Substitutions in a nanobody designed against HypA

The target is the hydrogenase maturation factor HypA from Bacteroidota: MHELSIVMSIIQIAEQQAATANAAIIEEIELDIGTLSGIEMNAFEFAWQQAVKYTQLQYAVKNINRITGKAMCLDCDTEFAIERYDDACPFCGAHLLNIIQGKELRVKSLLVS

The starting binder is a nanobody (VHH): ELQLVESGGGLVQAGGSLTVSCAASGRTDSIDSMGWSRQAPGKERELVAGIHSGGSTDYADSVKGRFTISRDNAKNTLYLQMNSLKPEDTAMYYCAAEAWARSPRGREHLLDYWGQGTQVTVSG

Modelled complex:
């Protein structure tokens, strides 16, 4: 349900831009989806397959850039990779973290014709 | 090229209100979405509010119920009405937009654009 509404929003963005560009075909769509975005990728992929039927994205190549989470510990200023919001700093054990990347959920590019 | 210019910042007492504006010029027909971010000294830039092409809005939890984002498409101007201001709202406020840019090879990129910011200072 959450993933389906996200997929529908992506399709709307892509089709609106294809219309603005007077393009009949969307050949490729490139997405940035971070590991901290809250997206369940299996659910996303399933929703995608169903939702793109009979749209301009039906035959588009979908390229997903998985952007891994990265945080900075506010107690010791160390940067490290994370997979969950509640992970502790591996160097000092603190939980006060600044998320640098991994929350992405966006259309990056389209190839249209 | 797309340009974003903020205005309306200033000094305001805690509990007060302020509206900041962002004038967009240039390739404004390519804008997909707009929003406001803020950065306090020594802190990370954080998203405050966004408005999507369909008119739906999103707000950070820290400002929900106090801030209102709106856009005047005829004037290509984005607004942020800030009510019940707190000292913690003190920051440089940046206008942001996502806008399409076409490369020569037919690929269209959705790129981020930023203004230079307007300072909001909440005293008391």
């Amino acid at each position: 349900m959450h993933e389906l509404s996200i997929v529908m929003s992506i399709i709307q963005i892509a089709e609106q831009q294809a219309a603005t560009a007077n393009a009949a075909i969307i050949e490729e769509i490139e997405l940035d989806i971070g590991t901290l975005s809250g997206i369940e990728m299996n659910a996303f992929e399933f929703a995608w397959q169903q939702a793109v039927k009979y749209t301009q994205l039906q035959y588009a190549v979908k390229n997903i850039n998985r952007i891994t989470g990265k945080a900075m510990c506010l107690d010791c200023d160390t940067e490290f990779a994370i997979e969950r919001y509640d992970d502790a700093c591996p160097f000092c054990g603190a939980h006060l973290l600044n998320i640098i990347q991994g929350k992405e959920l966006r259309v990056k590019s389209l190839l249209v014709s | 090229e797309l340009q974003l210019v903020e205005s309306g910042g200033g000094l305001v007492q805690a509990g007060g209100s302020l509206t900041v504006s962002c004038a967009a010029s240039g390739r404004t027909d390519s804008i997909d979405s707009m929003g406001w971010s803020r950065q306090a000294p020594g802190k990370e830039r954080e998203l405050v509010a966004g408005i999507h092409s369909g008119g739906s809005t999103d707000y950070a939890d820290s400002v929900k119920g106090r801030f209102t984002i709106s856009r005047d498409n005829a004037k290509n101007t984005l607004y942020l009405q800030m009510n019940s201001l707190k000292p913690e709202d003190t920051a440089m406020y940046y206008c942001a937009a996502e806008a399409w840019a076409r490369s020569p090879r037919g690929r269209e990129h959705l790129l981020d654009y930023w203004g230079q910011g307007t300072q909001v200072t909440v005293s008391g």

The site spans a target helix carrying Gln17, a strand running through Arg106 to Val112, and nearby Glu28. At the start, the binder's CDR3 loop pairs with that strand through the backbones of its Glu108 and Leu110. Binder Trp100 lies between helix and strand, while binder Glu98 and Arg107 form salt bridges with target Arg106 and Glu28, respectively.

All structures and binding changes here are computed, not measured. Numbering is sequential along each chain and follows no antibody scheme. Each step modifies the reference, the best design so far, and is compared with it.

Problem 1. What do P104S and E108L do to the starting design?

Solution. Computed binding is about the same, so the reference stays. Binder Leu108 trades glutamate's hydrogen bond to target Gln17 for added packing against target Leu110 and Val112, and binder Trp100 also loses its hydrogen bond to Gln17. Gains and losses may cancel. Binder position 104 makes no lasting contact in either form.

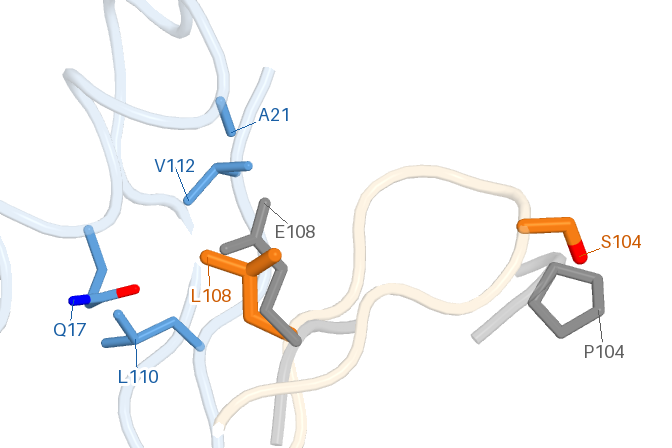
E108L and P104S with target Gln17, Ala21, Leu110 and Val112, showing old side chains in gray, new ones in orange and target residues in blue. Each close-up shows one of several predicted models, with close polar atoms joined by dashes; only those that persist from model to model count as bonds in the text.

Problem 2. How does the pair E108D and D112Q fare?

Solution. The calculation strongly disfavors it and cannot place the binder reliably. The shorter Asp108 may fail to reach target Gln17, while Gln112 removes a negative charge near target Arg106. Either could contribute.

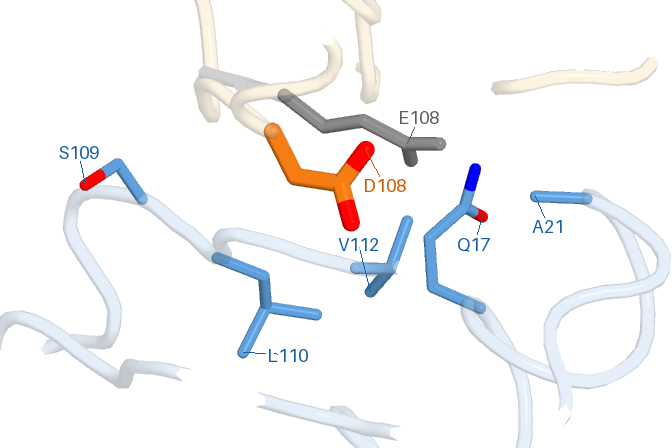
E108D, overlaid on the reference pose, with target Gln17, Leu110 and Val112.

Problem 3. What follows from S53R in CDR2 and G106N in CDR3?

Solution. Computed binding goes up, and both substitutions enter the reference. The old residues only grazed the target. The longer Arg53 reaches the helix, resting on target Gln16 and hydrogen bonding to Thr20. Binder Asn106 packs against target Val112 and forms a backbone hydrogen bond with it, extending the strand pairing. Framework Glu44 also swaps contact with target Asn98 for a salt bridge to Lys103.

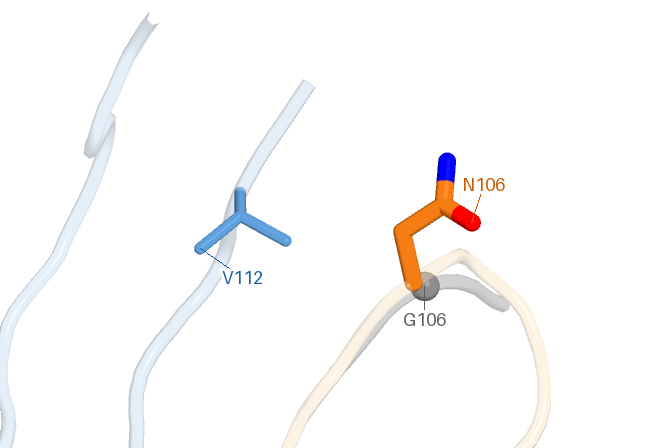
G106N beside target Val112.

Problem 4. What is the effect of N106D with R107L?

Solution. The pair is expected to hurt badly, and no dependable pose emerges. Leucine cannot replace binder Arg107's salt bridge to target Glu28, and Asp106 adds negative charge to the loop facing that acid. Poorer charge matching is a plausible cause.

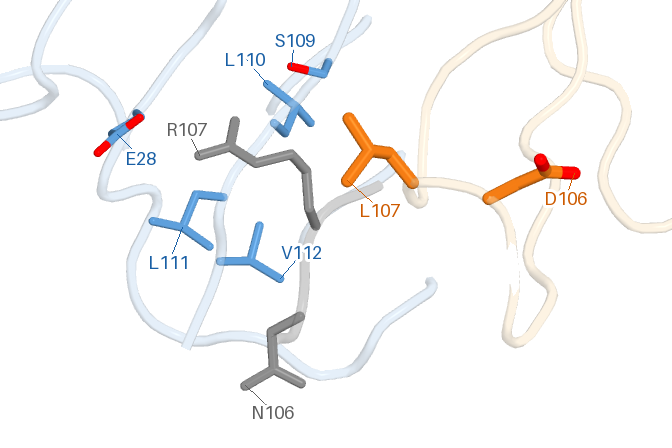
R107L and N106D, overlaid on the reference pose, with target Glu28, Leu111 and Val112.

Problem 5. How do E98D and R107S compare with the reference?

Solution. They give a far poorer predicted binder whose placement is uncertain. Both CDR3 salt bridges are at stake: Asp98 keeps its charge but has less reach toward target Arg106, and Ser107 has neither the charge nor the length to pair with target Glu28.

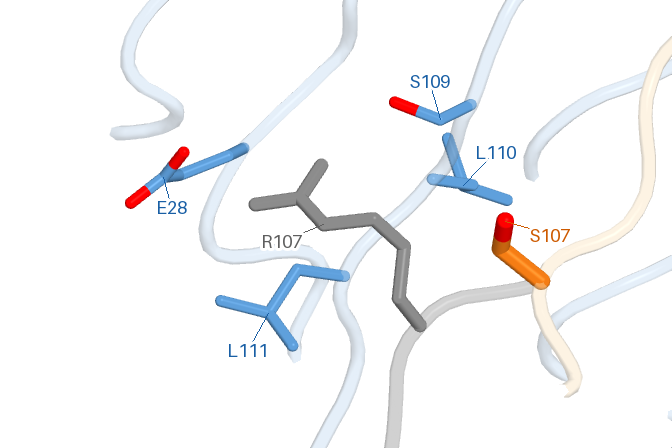
R107S with target Glu28, Ser109 and Leu111.

Problem 6. What happens with R53S and W100T?

Solution. Computed binding drops sharply, leaving no trustworthy pose. In the reference, binder Trp100 covers target Gln17 and Leu110, a surface threonine is probably too small to span. Returning to Ser53 also removes the side chain that reached target Thr20, so the loss cannot be assigned to tryptophan alone.

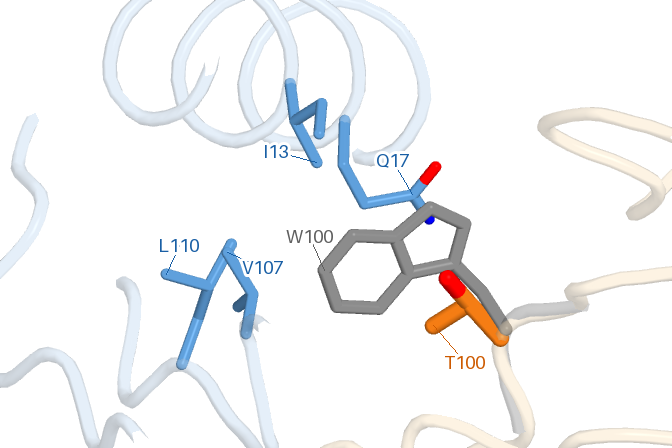
W100T, overlaid on the reference pose, with target Ile13, Gln17, Val107 and Leu110.

Problem 7. What comes of N106W with R107W?

Solution. This variant is disfavored by the calculation, and its position on the target is unresolved. Two adjacent bulky rings may fit poorly along target Leu111 and Val112, and neither offers a positive charge to target Glu28.

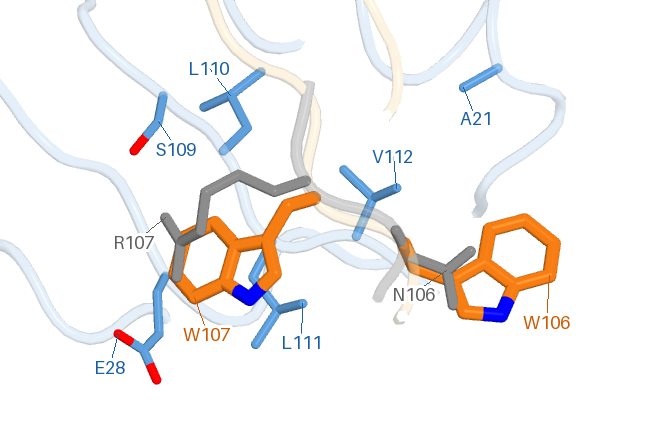
R107W and N106W with target Glu28, Leu111 and Val112.

Problem 8. How does the design respond to R53L and R105W?

Solution. Computed binding goes down, with no reliable structure to explain why. The Leu53 side chain cannot hydrogen bond to target Thr20 as arginine did. Binder Arg105 only brushed target Leu111, so its contacts say little about its part in the result.

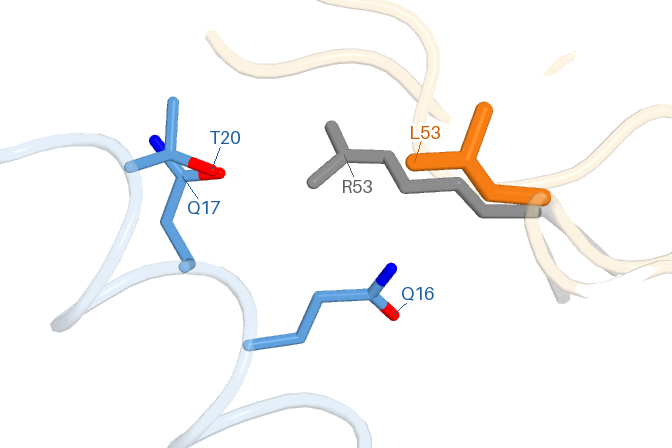
R53L, overlaid on the reference pose, with target Gln16, Gln17 and Thr20.

Problem 9. What do E108L and H109R do together?

Solution. They make a far better predicted binder, which becomes the reference. Binder Leu108 keeps the backbone bond to target Leu110 and adds packing against target Gln17, Ala21 and Leu110, a largely nonpolar patch that should suit leucine. Binder Arg109, like the histidine before it, only skims target Lys108 and Ser109.

The pose shifts as well. Binder Trp100 and Leu110 gain packing against target Val107 and Lys108, respectively, while the hydrogen bonds to target Gln17 and Thr20 and binder Glu44's salt bridge are lost. Since E108L brought no net gain in step 1, its value may depend on the accompanying residues.

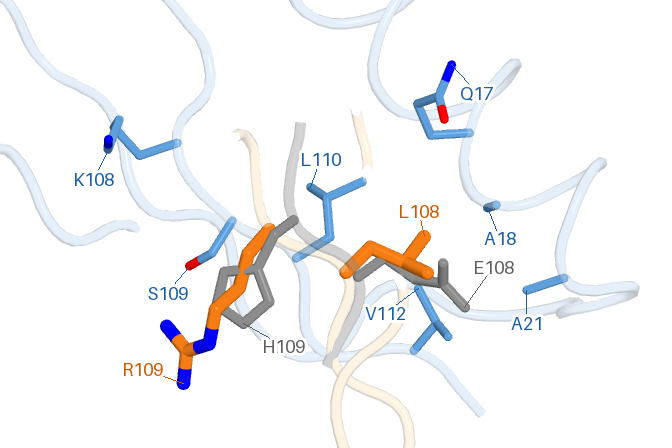
E108L and H109R with target Gln17, Ala21, Lys108, Ser109 and Leu110.

Problem 10. Where do W100G and L108Y leave the design?

Solution. Computed binding falls steeply, and the model finds no convincing pose. Glycine removes the ring that lay against target Gln17, Val107 and Lys108. Tyrosine may also be too large for the space binder Leu108 occupied between helix and strand.

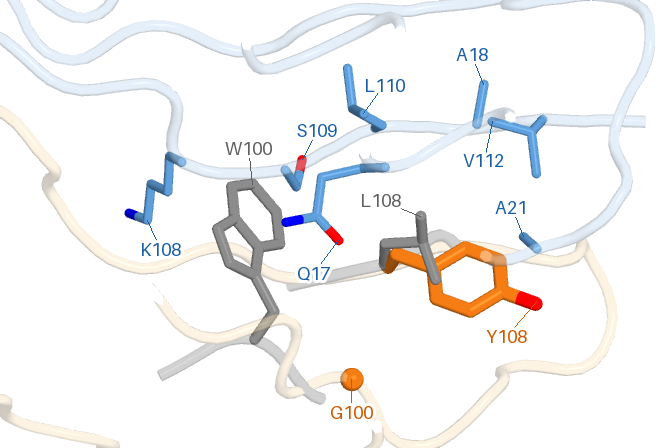
L108Y and W100G with target Gln17, Ala21, Lys108 and Leu110.

Problem 11. What is expected of D58Y with E98Q?

Solution. The pair is expected to hurt. Binder Asp58 in CDR2 formed a salt bridge with target Lys103, whereas Tyr58 has no stable contact. Gln98 is about the size of glutamate but uncharged, and only grazes target Arg106. Losing both charge pairs is the likely reason.

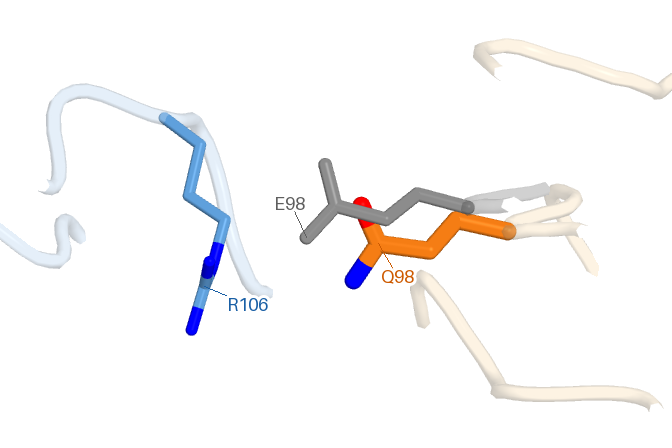
E98Q beside target Arg106.

Problem 12. How do W100L and L108Q fare?

Solution. They are heavily disfavored by the calculation, and the binder adopts a different pose. Leu100 holds none of tryptophan's contacts. Polar Gln108 loses leucine's packing, and its backbone bonds to target Val112 instead of Leu110. Together, the original side chains may help hold the loop in register.

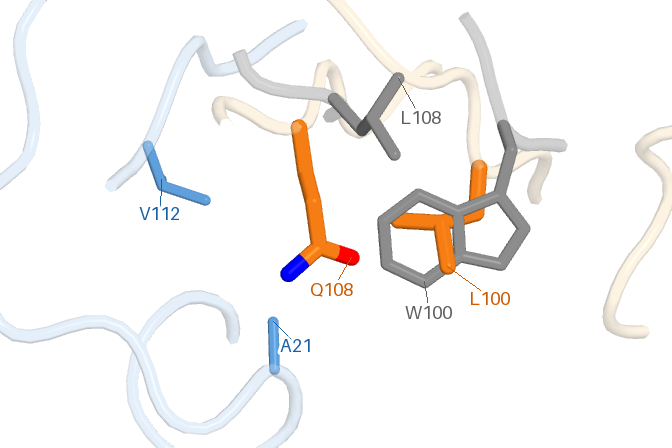
L108Q and W100L with target Ala21 and Val112, the reference binder overlaid on the new pose.

Problem 13. What results from R53K and L110D?

Solution. The result is a poorer predicted binder. Asp110 keeps the backbone pairing with target Lys108 and even gains a salt bridge to target Arg106, but no longer packs against Lys108. Binder Lys53 loses arginine's light touch on the helix, and framework Glu44 comes near the like-charged target Glu79. The new salt bridge may not repay these costs and that of stripping water from aspartate.

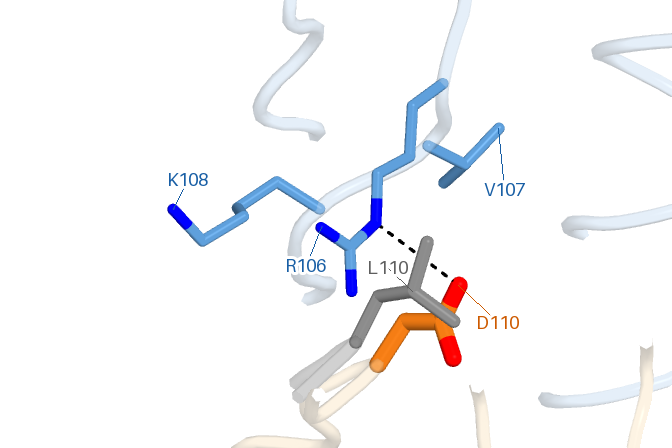
L110D with target Arg106, Val107 and Lys108.

Problem 14. What follows from D32E in CDR1 and H52K in CDR2?

Solution. The calculation favors them, and both are carried forward. Neither old residue had a steady contact. Glu32 now just reaches target Ile13 and Gln17, and Lys52 brushes target Leu105. Framework Ser62 gains packing against target Leu96, while binder Leu108 loses it against target Ala21. These small changes do not clearly explain the gain.

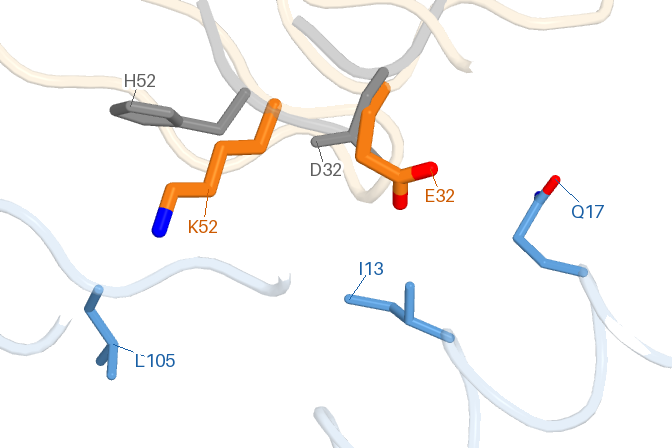
D32E and H52K with target Ile13, Gln17 and Leu105.

Problem 15. What is the effect of R102T with N106M?

Solution. Computed binding declines. Binder Arg102 hydrogen bonded to the backbone of target Thr20 and lay against Ala21, and the shorter threonine does neither. Binder Met106 keeps the contacts with target Val112 and adds Ser113. With other contacts also gained, the lost hold on the helix seems the likelier cause, though it is not tested alone.

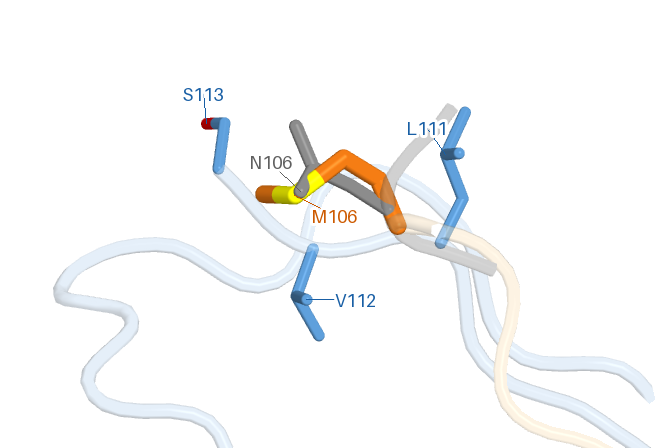
N106M with target Leu111, Val112 and Ser113.

Problem 16. How do D58Y and N106G compare with the reference?

Solution. They are expected to hurt. Tyr58 again forfeits the salt bridge to target Lys103. Gly106 retains the backbone bond to target Val112 but has no side chain to pack against it. Framework contacts with target Leu96 and Asn98 disappear too, so several losses may add up.

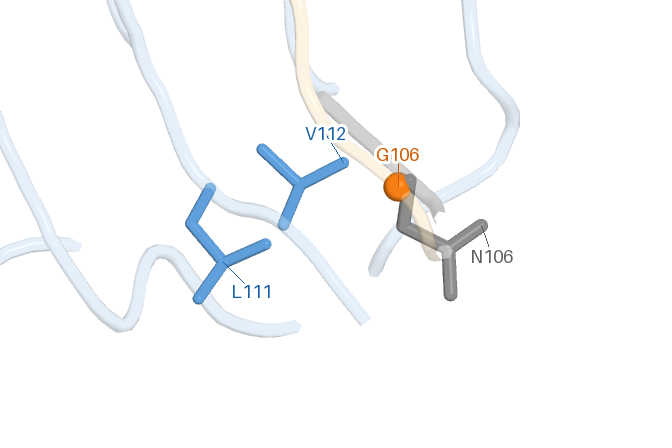
N106G with target Leu111 and Val112.

Problem 17. What happens with E98L and L110F?

Solution. Computed binding goes down a long way. Nonpolar Leu98 cannot form the salt bridge to target Arg106. Binder Phe110 keeps its contacts with target Lys108 but loses leucine's packing against that same arginine. Leaving Arg106 so poorly engaged probably matters, as may the lost framework contacts with target Met72, Asp77 and Asn98.

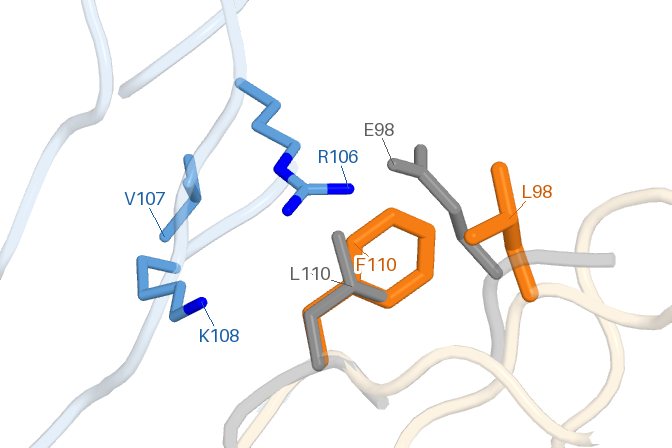
L110F and E98L with target Arg106, Val107 and Lys108.

Problem 18. What comes of E32S with R105V?

Solution. This is a much poorer predicted binder. Ser32 loses a faint contact with the target helix, and Val105 grazes target Leu111 just as arginine did. Framework contacts with target Leu96 and Asn98 are lost, but the contacts at the substituted positions do not account for so large a drop.

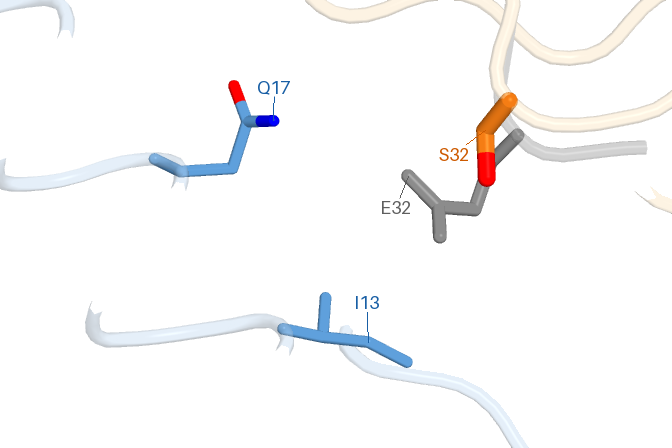
E32S with target Ile13 and Gln17.

Problem 19. How does the design respond to R107L and R109K?

Solution. The calculation strongly disfavors the pair. Leu107 loses the salt bridge to target Glu28 and the close packing against target Leu111. Binder Lys109 keeps both the charge and the light contacts of arginine, which points to position 107 as the more probable cause.

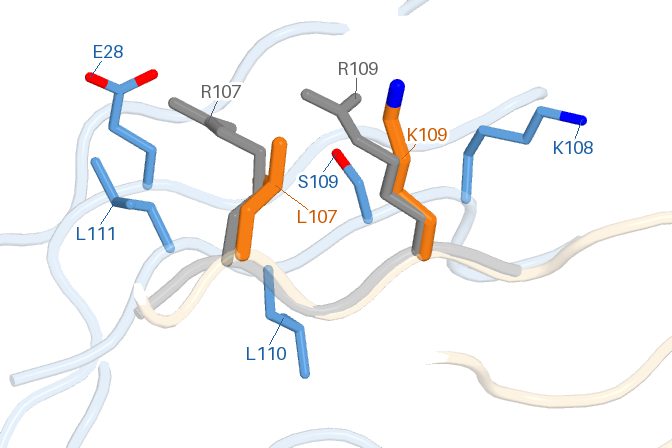
R107L and R109K with target Glu28, Lys108, Ser109 and Leu111.

The best design overall is the reference from step 14, a far better predicted binder than the start, with a confidently modelled interface. It carries D32E, H52K, S53R, G106N, E108L and H109R.

Its sequence is: ELQLVESGGGLVQAGGSLTVSCAASGRTDSIESMGWSRQAPGKERELVAGIKRGGSTDYADSVKGRFTISRDNAKNTLYLQMNSLKPEDTAMYYCAAEAWARSPRNRLRLLDYWGQGTQVTVSG

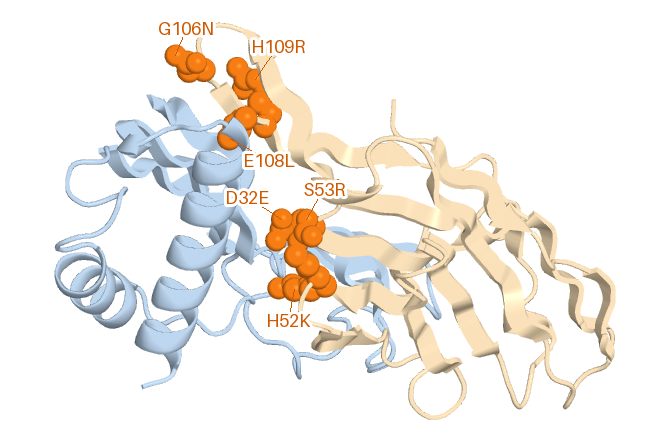
The whole final complex, with the target in pale blue, the binder in pale orange and side chains that differ from the start as orange spheres.

Against this target, the predictions favor a CDR3 whose backbone at positions 106, 108 and 110 pairs with target Val112, Leu110 and Lys108. Around that pairing they favor a large aromatic residue at binder position 100, leucines at 108 and 110, and a side chain such as asparagine at 106 to rest on target Val112. They also favor matched charges: binder Arg107 with target Glu28, binder Glu98 with target Arg106, and binder Asp58 with target Lys103. Binder Arg102 adds a hold on the helix, and the framework touches target Met72, Asp77, Leu96 and Asn98.

The predictions argue against removing those charges, shrinking binder Trp100, or replacing the two leucines with polar or aromatic residues. Lightly touching positions such as binder 32 and 105 should not be assumed free to vary. Because every step changes two residues, each preference for a single position remains an inference.